# Design review: a nanobody against a Deinococcus sigma-70 region 2 protein

The target, an RNA polymerase sigma-70 region 2 domain-containing protein from Deinococcus (possibly a single domain of it): MEQDLRDIFRDPSSDQALQDSAILLQGLADGDEAALCLLHRQYAGQLLTLAMRQGLSNPEQAVEDAFMLMYRSAGCFTRCALEPSIWIIGMAFWHFRRMRSDSVGSP

The starting nanobody, numbered sequentially along its chain: QVQLVESGGGLVQAGGSLRLSCTASGRTSDLFDMAWFRQAPGKEREFLATVLLELDITYYMDSVKGRFTISRDKGKNTVYLQMDSLKPEDTAVYYCTAFRAGDEPTDYWGQGTQVTVSS

The predicted pose of the binder on its target:
């Protein structure tokens, strides 16, 4: 038997989850399109909820624009030692807040 | 263009305190954060602390938590680094930096201010 079934179900998740998020952001900084896709799968639902709560007129587009901002800005993550989720949510929320203030609501 | 001007460096004895300040001018509306780094001679630059300007959230490296405090004056585009319980190992050039997000992401750096801690 190459390996015990209990080894397969051993929980590496806390260390691996941190590595996966930091690895994905480093991949984003390196221009890796697969890393962008994986980050989108992981965060897009949460970010859509945040965009809707900000009252944006096109929250789906706001989320896609936020991922492009992260793609362009990922070098900033590696220079400041923020936790990956703080940086991801922080960049998205920064973008959403600026979209709210750029909205034209004047008659 | 964004210009960053640091001040407040100098010579202090171990156990003492200094307060650094950094004022941002120019096109500052797109800044994501303002942060402090330092570089000792012969060492790589070291991130110390940041404030995310829109969120007003502060973040610190563990090595300086409890001794260093970042704060800001929103009305003046100024951030501060209060440094307490200084040690000779804190001797370095301290840099203010800011990241402008958006269409042309850009890191801006000040010229730095020397902090020297004598034993």
């Amino acid at each position: 038997m190459e390996q015990d079934l209990r080894d397969i179900f051993r929980d590496p998740s806390s260390d691996q989850a941190l590595q996966d998020s930091a690895i994905l952001l480093q991949g984003l900084a390196d221009g890796d399109e697969a890393a962008l896709c994986l980050l989108h799968r992981q965060y897009a639902g949460q970010l859509l909820t945040l965009a809707m709560r900000q009252g944006l007129s096109n929250p789906e587009q706001a989320v896609e624009d936020a991922f492009m901002l992260m793609y362009r800005s990922a070098g900033c993550f590696t220079r400041c030692a923020l936790e990956p989720s703080i940086w991801i949510i922080g960049m998205a929320f920064w973008h959403f807040r600026r979209m709210r203030s750029d909205s034209v609501g004047s008659p | 263009q964004v210009q960053l001007v640091e001040s407040g460096g100098g010579l202090v004895q171990a156990g003492g305190s200094l307060r650094l300040s950094c004022t941002a001018s120019g096109r500052t509306s797109d800044l994501f954060d303002m942060a402090w780094f330092r570089q000792a001679p012969g060492k790589e630059r070291e991130f110390l602390a940041t404030v995310l300007l829109e969120l007003d959230i502060t973040y610190y490296m563990d090595s300086v938590k409890g001794r260093f405090t970042i704060s800001r004056d929103k009305g003046k585009n100024t951030v501060y680094l209060q440094m307490d319980s200084l040690k000779p190992e804190d001797t370095a050039v301290y840099y203010c930096t800011a990241f402008r997000a958006g269409d042309e992401p850009t890191d801006y750096w000040g010229q730095g201010t020397q902090v020297t801690v004598s034993s």

The site was a helical face of the target. Its Gly90, Met91 and Trp94 met binder Phe32, its Ser73 and Cys76 met binder Phe99, and its Cys80–Leu82 loop lay against the binder's framework and CDR2. Target Arg72, Arg79, Arg97 and Arg98 lined the edges.

Nothing here was made or assayed, so every structure and binding effect is a prediction. Each mutant was built on the baseline, the best design up to that point, and compared with it.

## The rim of the site

The binder with D30E/E54P was predicted to be a far weaker hit than the baseline, and could not be placed reliably on the target. Binder Asp30 had formed a salt bridge with target Arg98, and binder Glu54 another with target Arg97. Proline removed the latter acid and may have distorted CDR2, though the swaps were not separated.

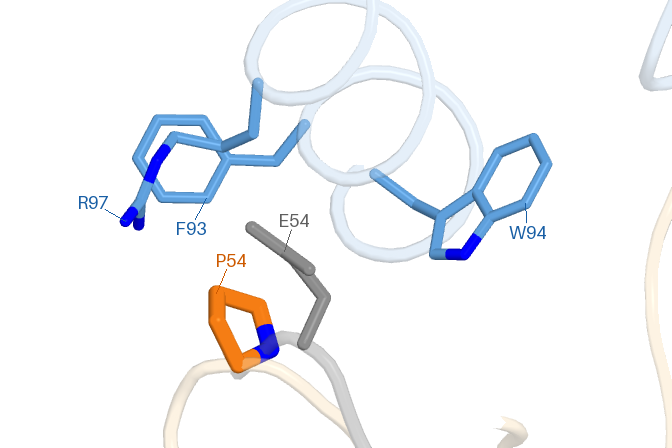
E54P overlaid on the earlier pose near target Phe93, Trp94 and Arg97, with the old side chain gray, the new one orange and target residues blue. In every panel, a dashed line is a polar contact in that particular model; the discussion ignores those that don't recur across predictions.

Predicted binding with D30N/G102V worsened. Binder Asn30 reduced the salt bridge with target Arg98 to a hydrogen bond. In CDR3, Val102 leaned on target Trp94, whereas glycine had made a backbone hydrogen bond to target Arg72. The pose shifted, and binder Ser29 lost its bond to target Arg98. Either swap could have been responsible.

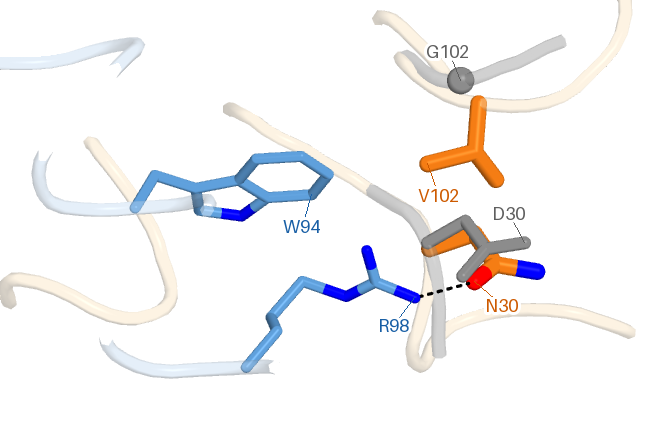
G102V and D30N beside target Trp94 and Arg98, with the old binder overlaid on the new pose.

The computed verdict on Y59P was a large loss, with no dependable pose. Binder Tyr59, in CDR2, had rested on target Ala81 and Leu82 and hydrogen-bonded to the Ala81 backbone. Proline cannot donate that bond and probably also disrupted its own strand.

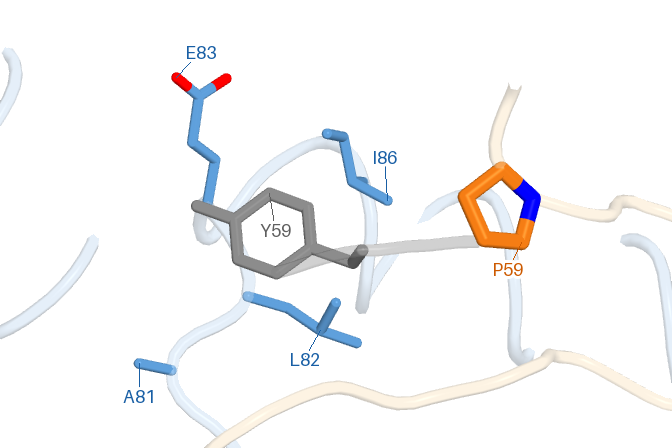
Y59P overlaid on the earlier pose near target Ala81, Leu82, Glu83 and Ile86.

When D33V was introduced, the prediction was impaired binding. Binder Asp33 had only grazed target Cys80, and valine only grazed target Leu82. Elsewhere, binder Phe37 left target Arg79 and Cys80, while new contacts formed with target Ile86 and Met91. The effect was probably indirect, through the seating of the binder.

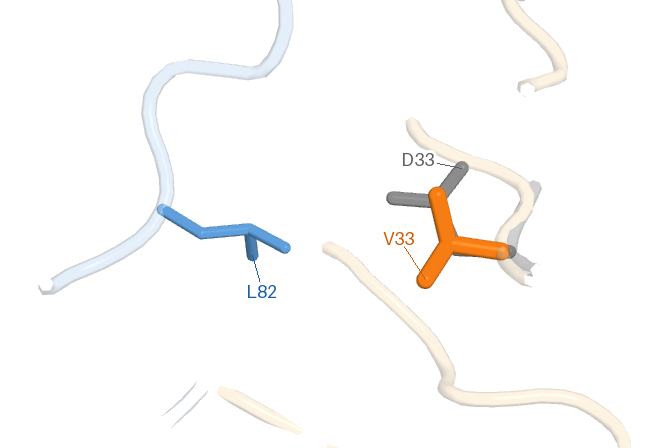
D33V near target Leu82, with the old binder overlaid on the new pose.

## Trp94 and the surrounding arginines

In silico, F32L/A101F sharply lowered affinity, and no convincing complex emerged. Binder Phe32 in CDR1 and Ala101 in CDR3 had both touched target Trp94. Shrinking one while enlarging the other may have spoiled their joint fit.

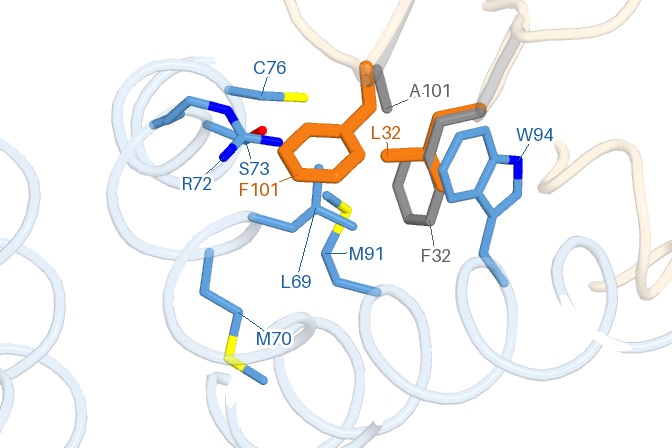
F32L and A101F overlaid on the earlier pose, with target residues including Cys76, Met91 and Trp94.

The binder with D56G/A101P was a stronger predicted hit and became the baseline. Binder Pro101 kept alanine's contact with target Trp94 and also reached Met91, while the backbone of binder Asp30 gained a hydrogen bond to Trp94. Proline plausibly added compact hydrophobic surface and steadied CDR3. Position 56 made no lasting contact as either residue, but glycine may have helped the CDR2 turn, so the credit could not be assigned.

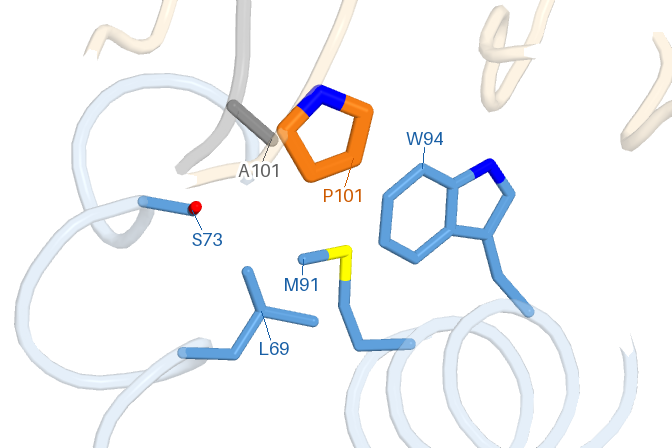
A101P among target Leu69, Ser73, Met91 and Trp94.

Predicted binding with D33N/E54D improved, and both swaps were carried forward. Binder Asp54 lost glutamate's contact with target Trp94 but formed salt bridges with both Arg97 and Arg98, suggesting that the shorter acid suited this basic edge. Binder Asn33 gave up the bridge to target Arg79 that Asp33 made in the baseline. Hydrogen bonds from binder Leu31, Tyr59 and Thr97 also disappeared, so the contacts explained the gain only partly.

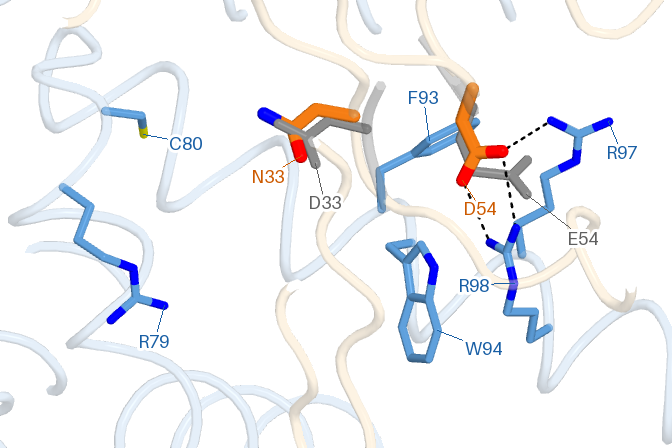
E54D and D33N with target Arg79, Cys80, Phe93, Trp94, Arg97 and Arg98.

For D107S, the computed verdict was a loss. Binder Asp107, in CDR3, had formed a salt bridge with target Arg79, which serine hardly reached. Binder Phe47 also slipped off target Cys80. With position 33 now neutral, Asp107 was probably the arginine's main counter-charge.

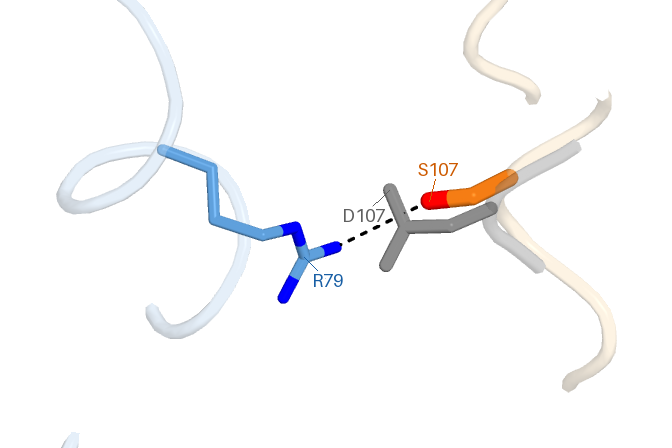
D107S beside target Arg79.

With F32Y/T50I introduced, binding was expected to suffer. Binder Tyr32 kept the ring's contacts, reached target Cys76 and hydrogen-bonded to the backbone of target Trp87. In CDR2, Ile50 added target Cys80 to threonine's contact with Leu82. These additions did not explain the result, although crowding or the cost of burying a hydroxyl might have.

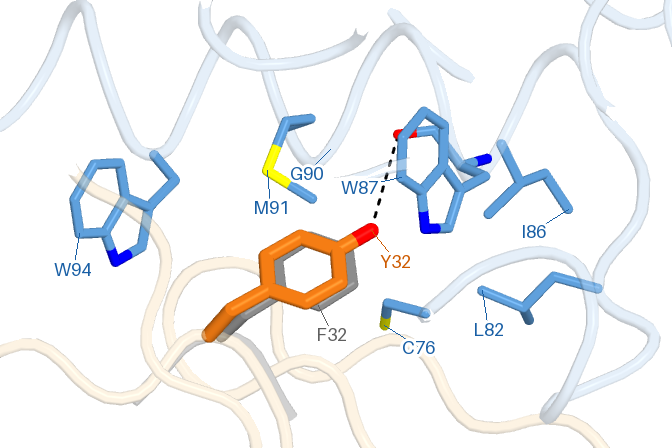
F32Y among target residues including Cys76, Trp87, Gly90, Met91 and Trp94.

In silico, I57A/G102N lowered affinity. Binder Ile57, in CDR2, had touched target Phe9, whereas alanine found no steady partner. Binder Asn102 merely brushed target Leu69 and Arg72. As with valine, the backbone bond to Arg72 vanished, hinting that it depended on glycine's flexibility, though both replacements came with another swap.

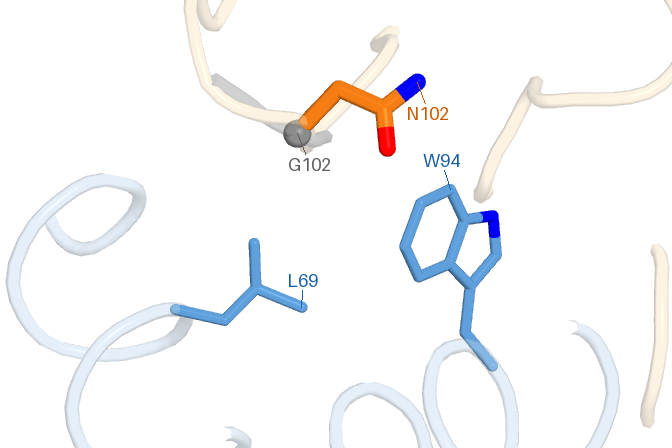
G102N near target Leu69 and Trp94.

## The Ala81 loop and the helical face

The binder with Y59L/P101Y was modelled as a far weaker hit. Binder Leu59 stayed on target Leu82 and traded Glu83 for Ile86. Binder Tyr101 spread beyond proline's footprint to target Ser73, Cys76 and Trp87, hydrogen-bonding to the last. Meanwhile, binder Phe32 lost target Trp87, and binder Asp30 lost its backbone bond to target Trp94. The new ring may have competed with Phe32 for space, although Leu59 could also have contributed.

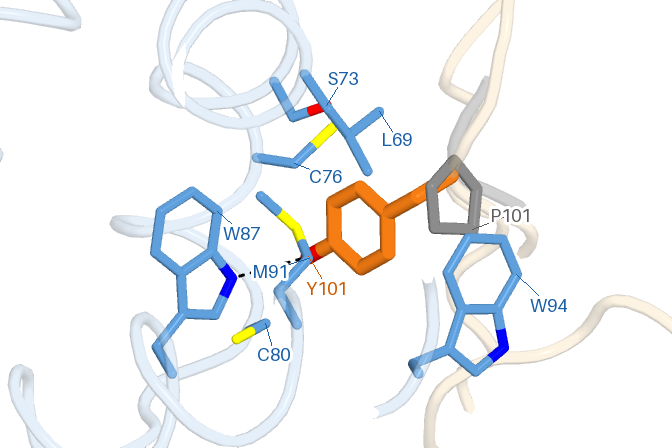
P101Y among target residues including Ser73, Cys76, Trp87, Met91 and Trp94.

Predicted binding with Y59S improved, making this mutant the baseline. Binder Ser59 kept target Leu82, gave up Glu83 and restored the hydrogen bond to the Ala81 backbone. A small donor apparently fitted this loop better than tyrosine. Nearby, binder Ile57 gained target Ile86, and binder Leu55 moved from target Phe9 to Met1. Binder Ser29 gained a backbone bond to target Arg97, while binder Asp54 lost its bridge to target Arg98.

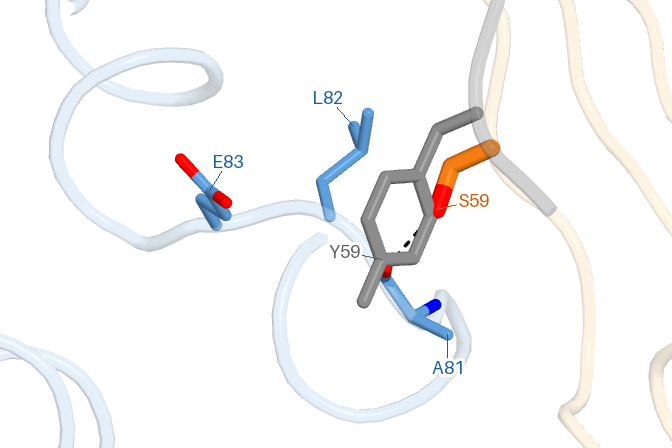
Y59S beside target Ala81, Leu82 and Glu83.

S59Q/F99L returned a computed loss. The longer binder Gln59 hydrogen-bonded to the backbone of target Glu83 instead of Ala81. In CDR3, Leu99 kept target Cys76 but lost phenylalanine's contact with Ser73. Binder Phe32 also left target Cys76. Either the redirected bond or the reduced coverage could have mattered.

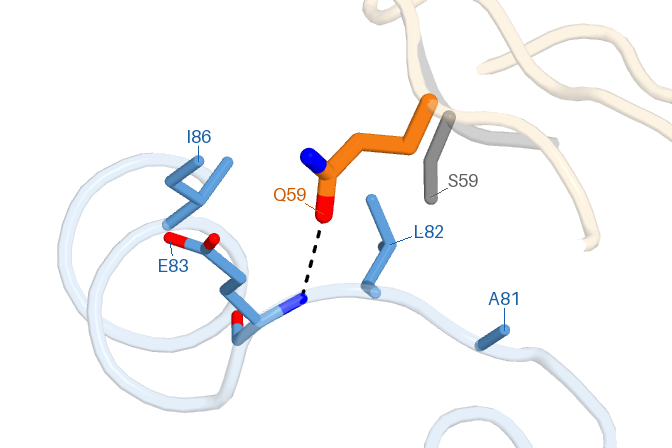
S59Q near target Ala81, Leu82, Glu83 and Ile86.

When F32T/P101W was introduced, the prediction was severe impairment, with no trustworthy placement. Binder Phe32 had spanned target Cys76, Trp87, Gly90, Met91 and Trp94, and binder Pro101 had nestled against target Leu69, Met91 and Trp94. Threonine was probably too small for the first role and tryptophan too large for the second, though neither was tried alone.

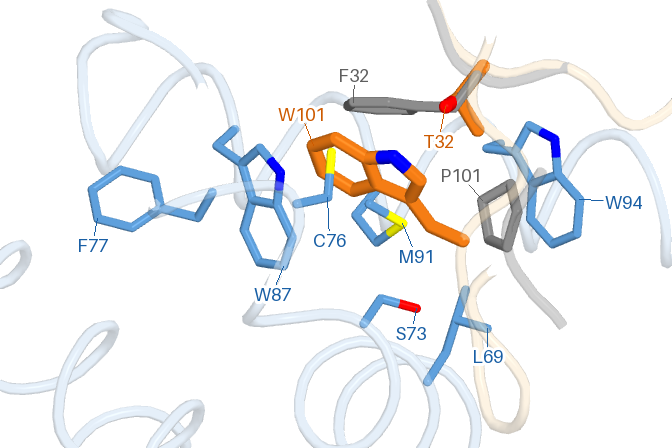
P101W and F32T overlaid on the earlier pose, with target residues including Leu69, Trp87, Met91 and Trp94.

In silico, F32L/D54W greatly lowered affinity. Binder Leu32 held target Gly90, Met91 and Trp94 but fell short of Cys76 and Trp87. Binder Trp54 still lay against target Phe93 and Arg97, without aspartate's salt bridge. Binder Ser59 also lost its bond to target Ala81. Hydrophobic bulk at the edge apparently could not offset these losses.

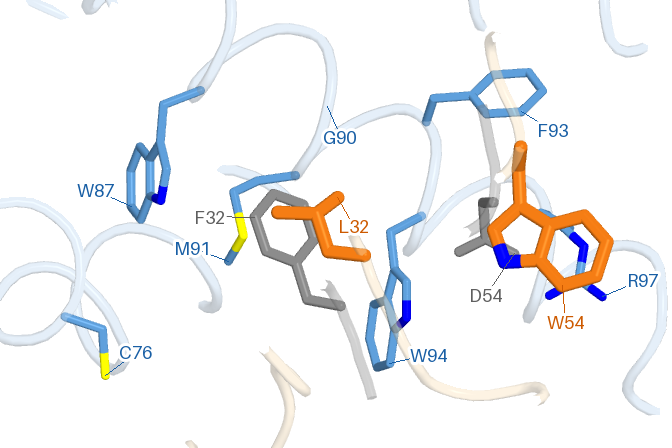
F32L and D54W with target residues including Cys76, Trp87, Phe93, Trp94 and Arg97.

The binder with F99Y was predicted to be a comparable hit to the baseline, and the swap was not kept. Binder Tyr99 preserved the ring's contacts with target Ser73 and Cys76 and added a hydrogen bond to Ser73. Binder Pro105 lost contact with target Arg72, perhaps cancelling the benefit.

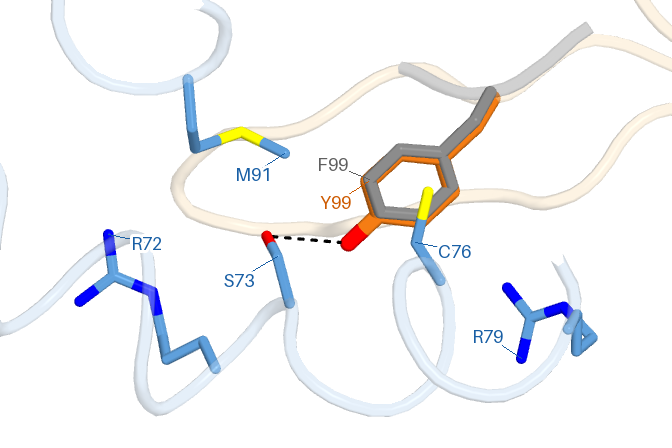
F99Y among target Arg72, Ser73, Cys76, Arg79 and Met91.

## The whole interface

The best design carried D33N/E54D/D56G/Y59S/A101P. It was predicted to bind far better than the starting nanobody, with a confidently modelled interface.

Its sequence: QVQLVESGGGLVQAGGSLRLSCTASGRTSDLFNMAWFRQAPGKEREFLATVLLDLGITSYMDSVKGRFTISRDKGKNTVYLQMDSLKPEDTAVYYCTAFRPGDEPTDYWGQGTQVTVSS

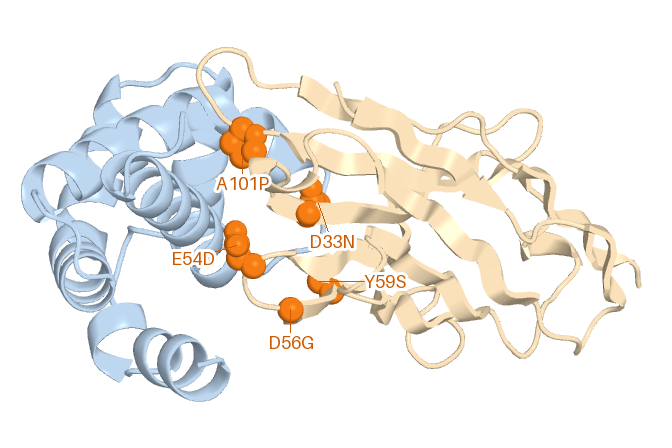
The final complex, with the target pale blue, the binder pale orange and side chains that differ from the start as orange spheres.

At the centre, the predictions favored binder Phe32 across target Trp87, Gly90, Met91 and Trp94, with compact Pro101 alongside. Every mutant that replaced Phe32 or put an aromatic ring at 101 fared worse, although each carried a second swap. Binder position 99 accepted phenylalanine or tyrosine against target Ser73 and Cys76.

At the rim, they favored acids facing the target's arginines: binder Asp30 at Arg98, Asp54 at Arg97, Asp103 at Arg72 and Asp107 at Arg79. Only Asp107 was tested by a single swap. The best design also kept binder Gly102, with its backbone bond to target Arg72.

At the target's Ala81 loop, they favored a small hydrogen-bond donor, binder Ser59. Binder Phe47 and Thr50 also lay against that loop, while Leu55 and Ile57 covered the nearby target Leu5, Ile86 and Phe93.

The predictions argued against proline at binder position 59, valine at 33, neutralizing the arginine-facing acids, and adding bulk at the centre merely to gain contacts.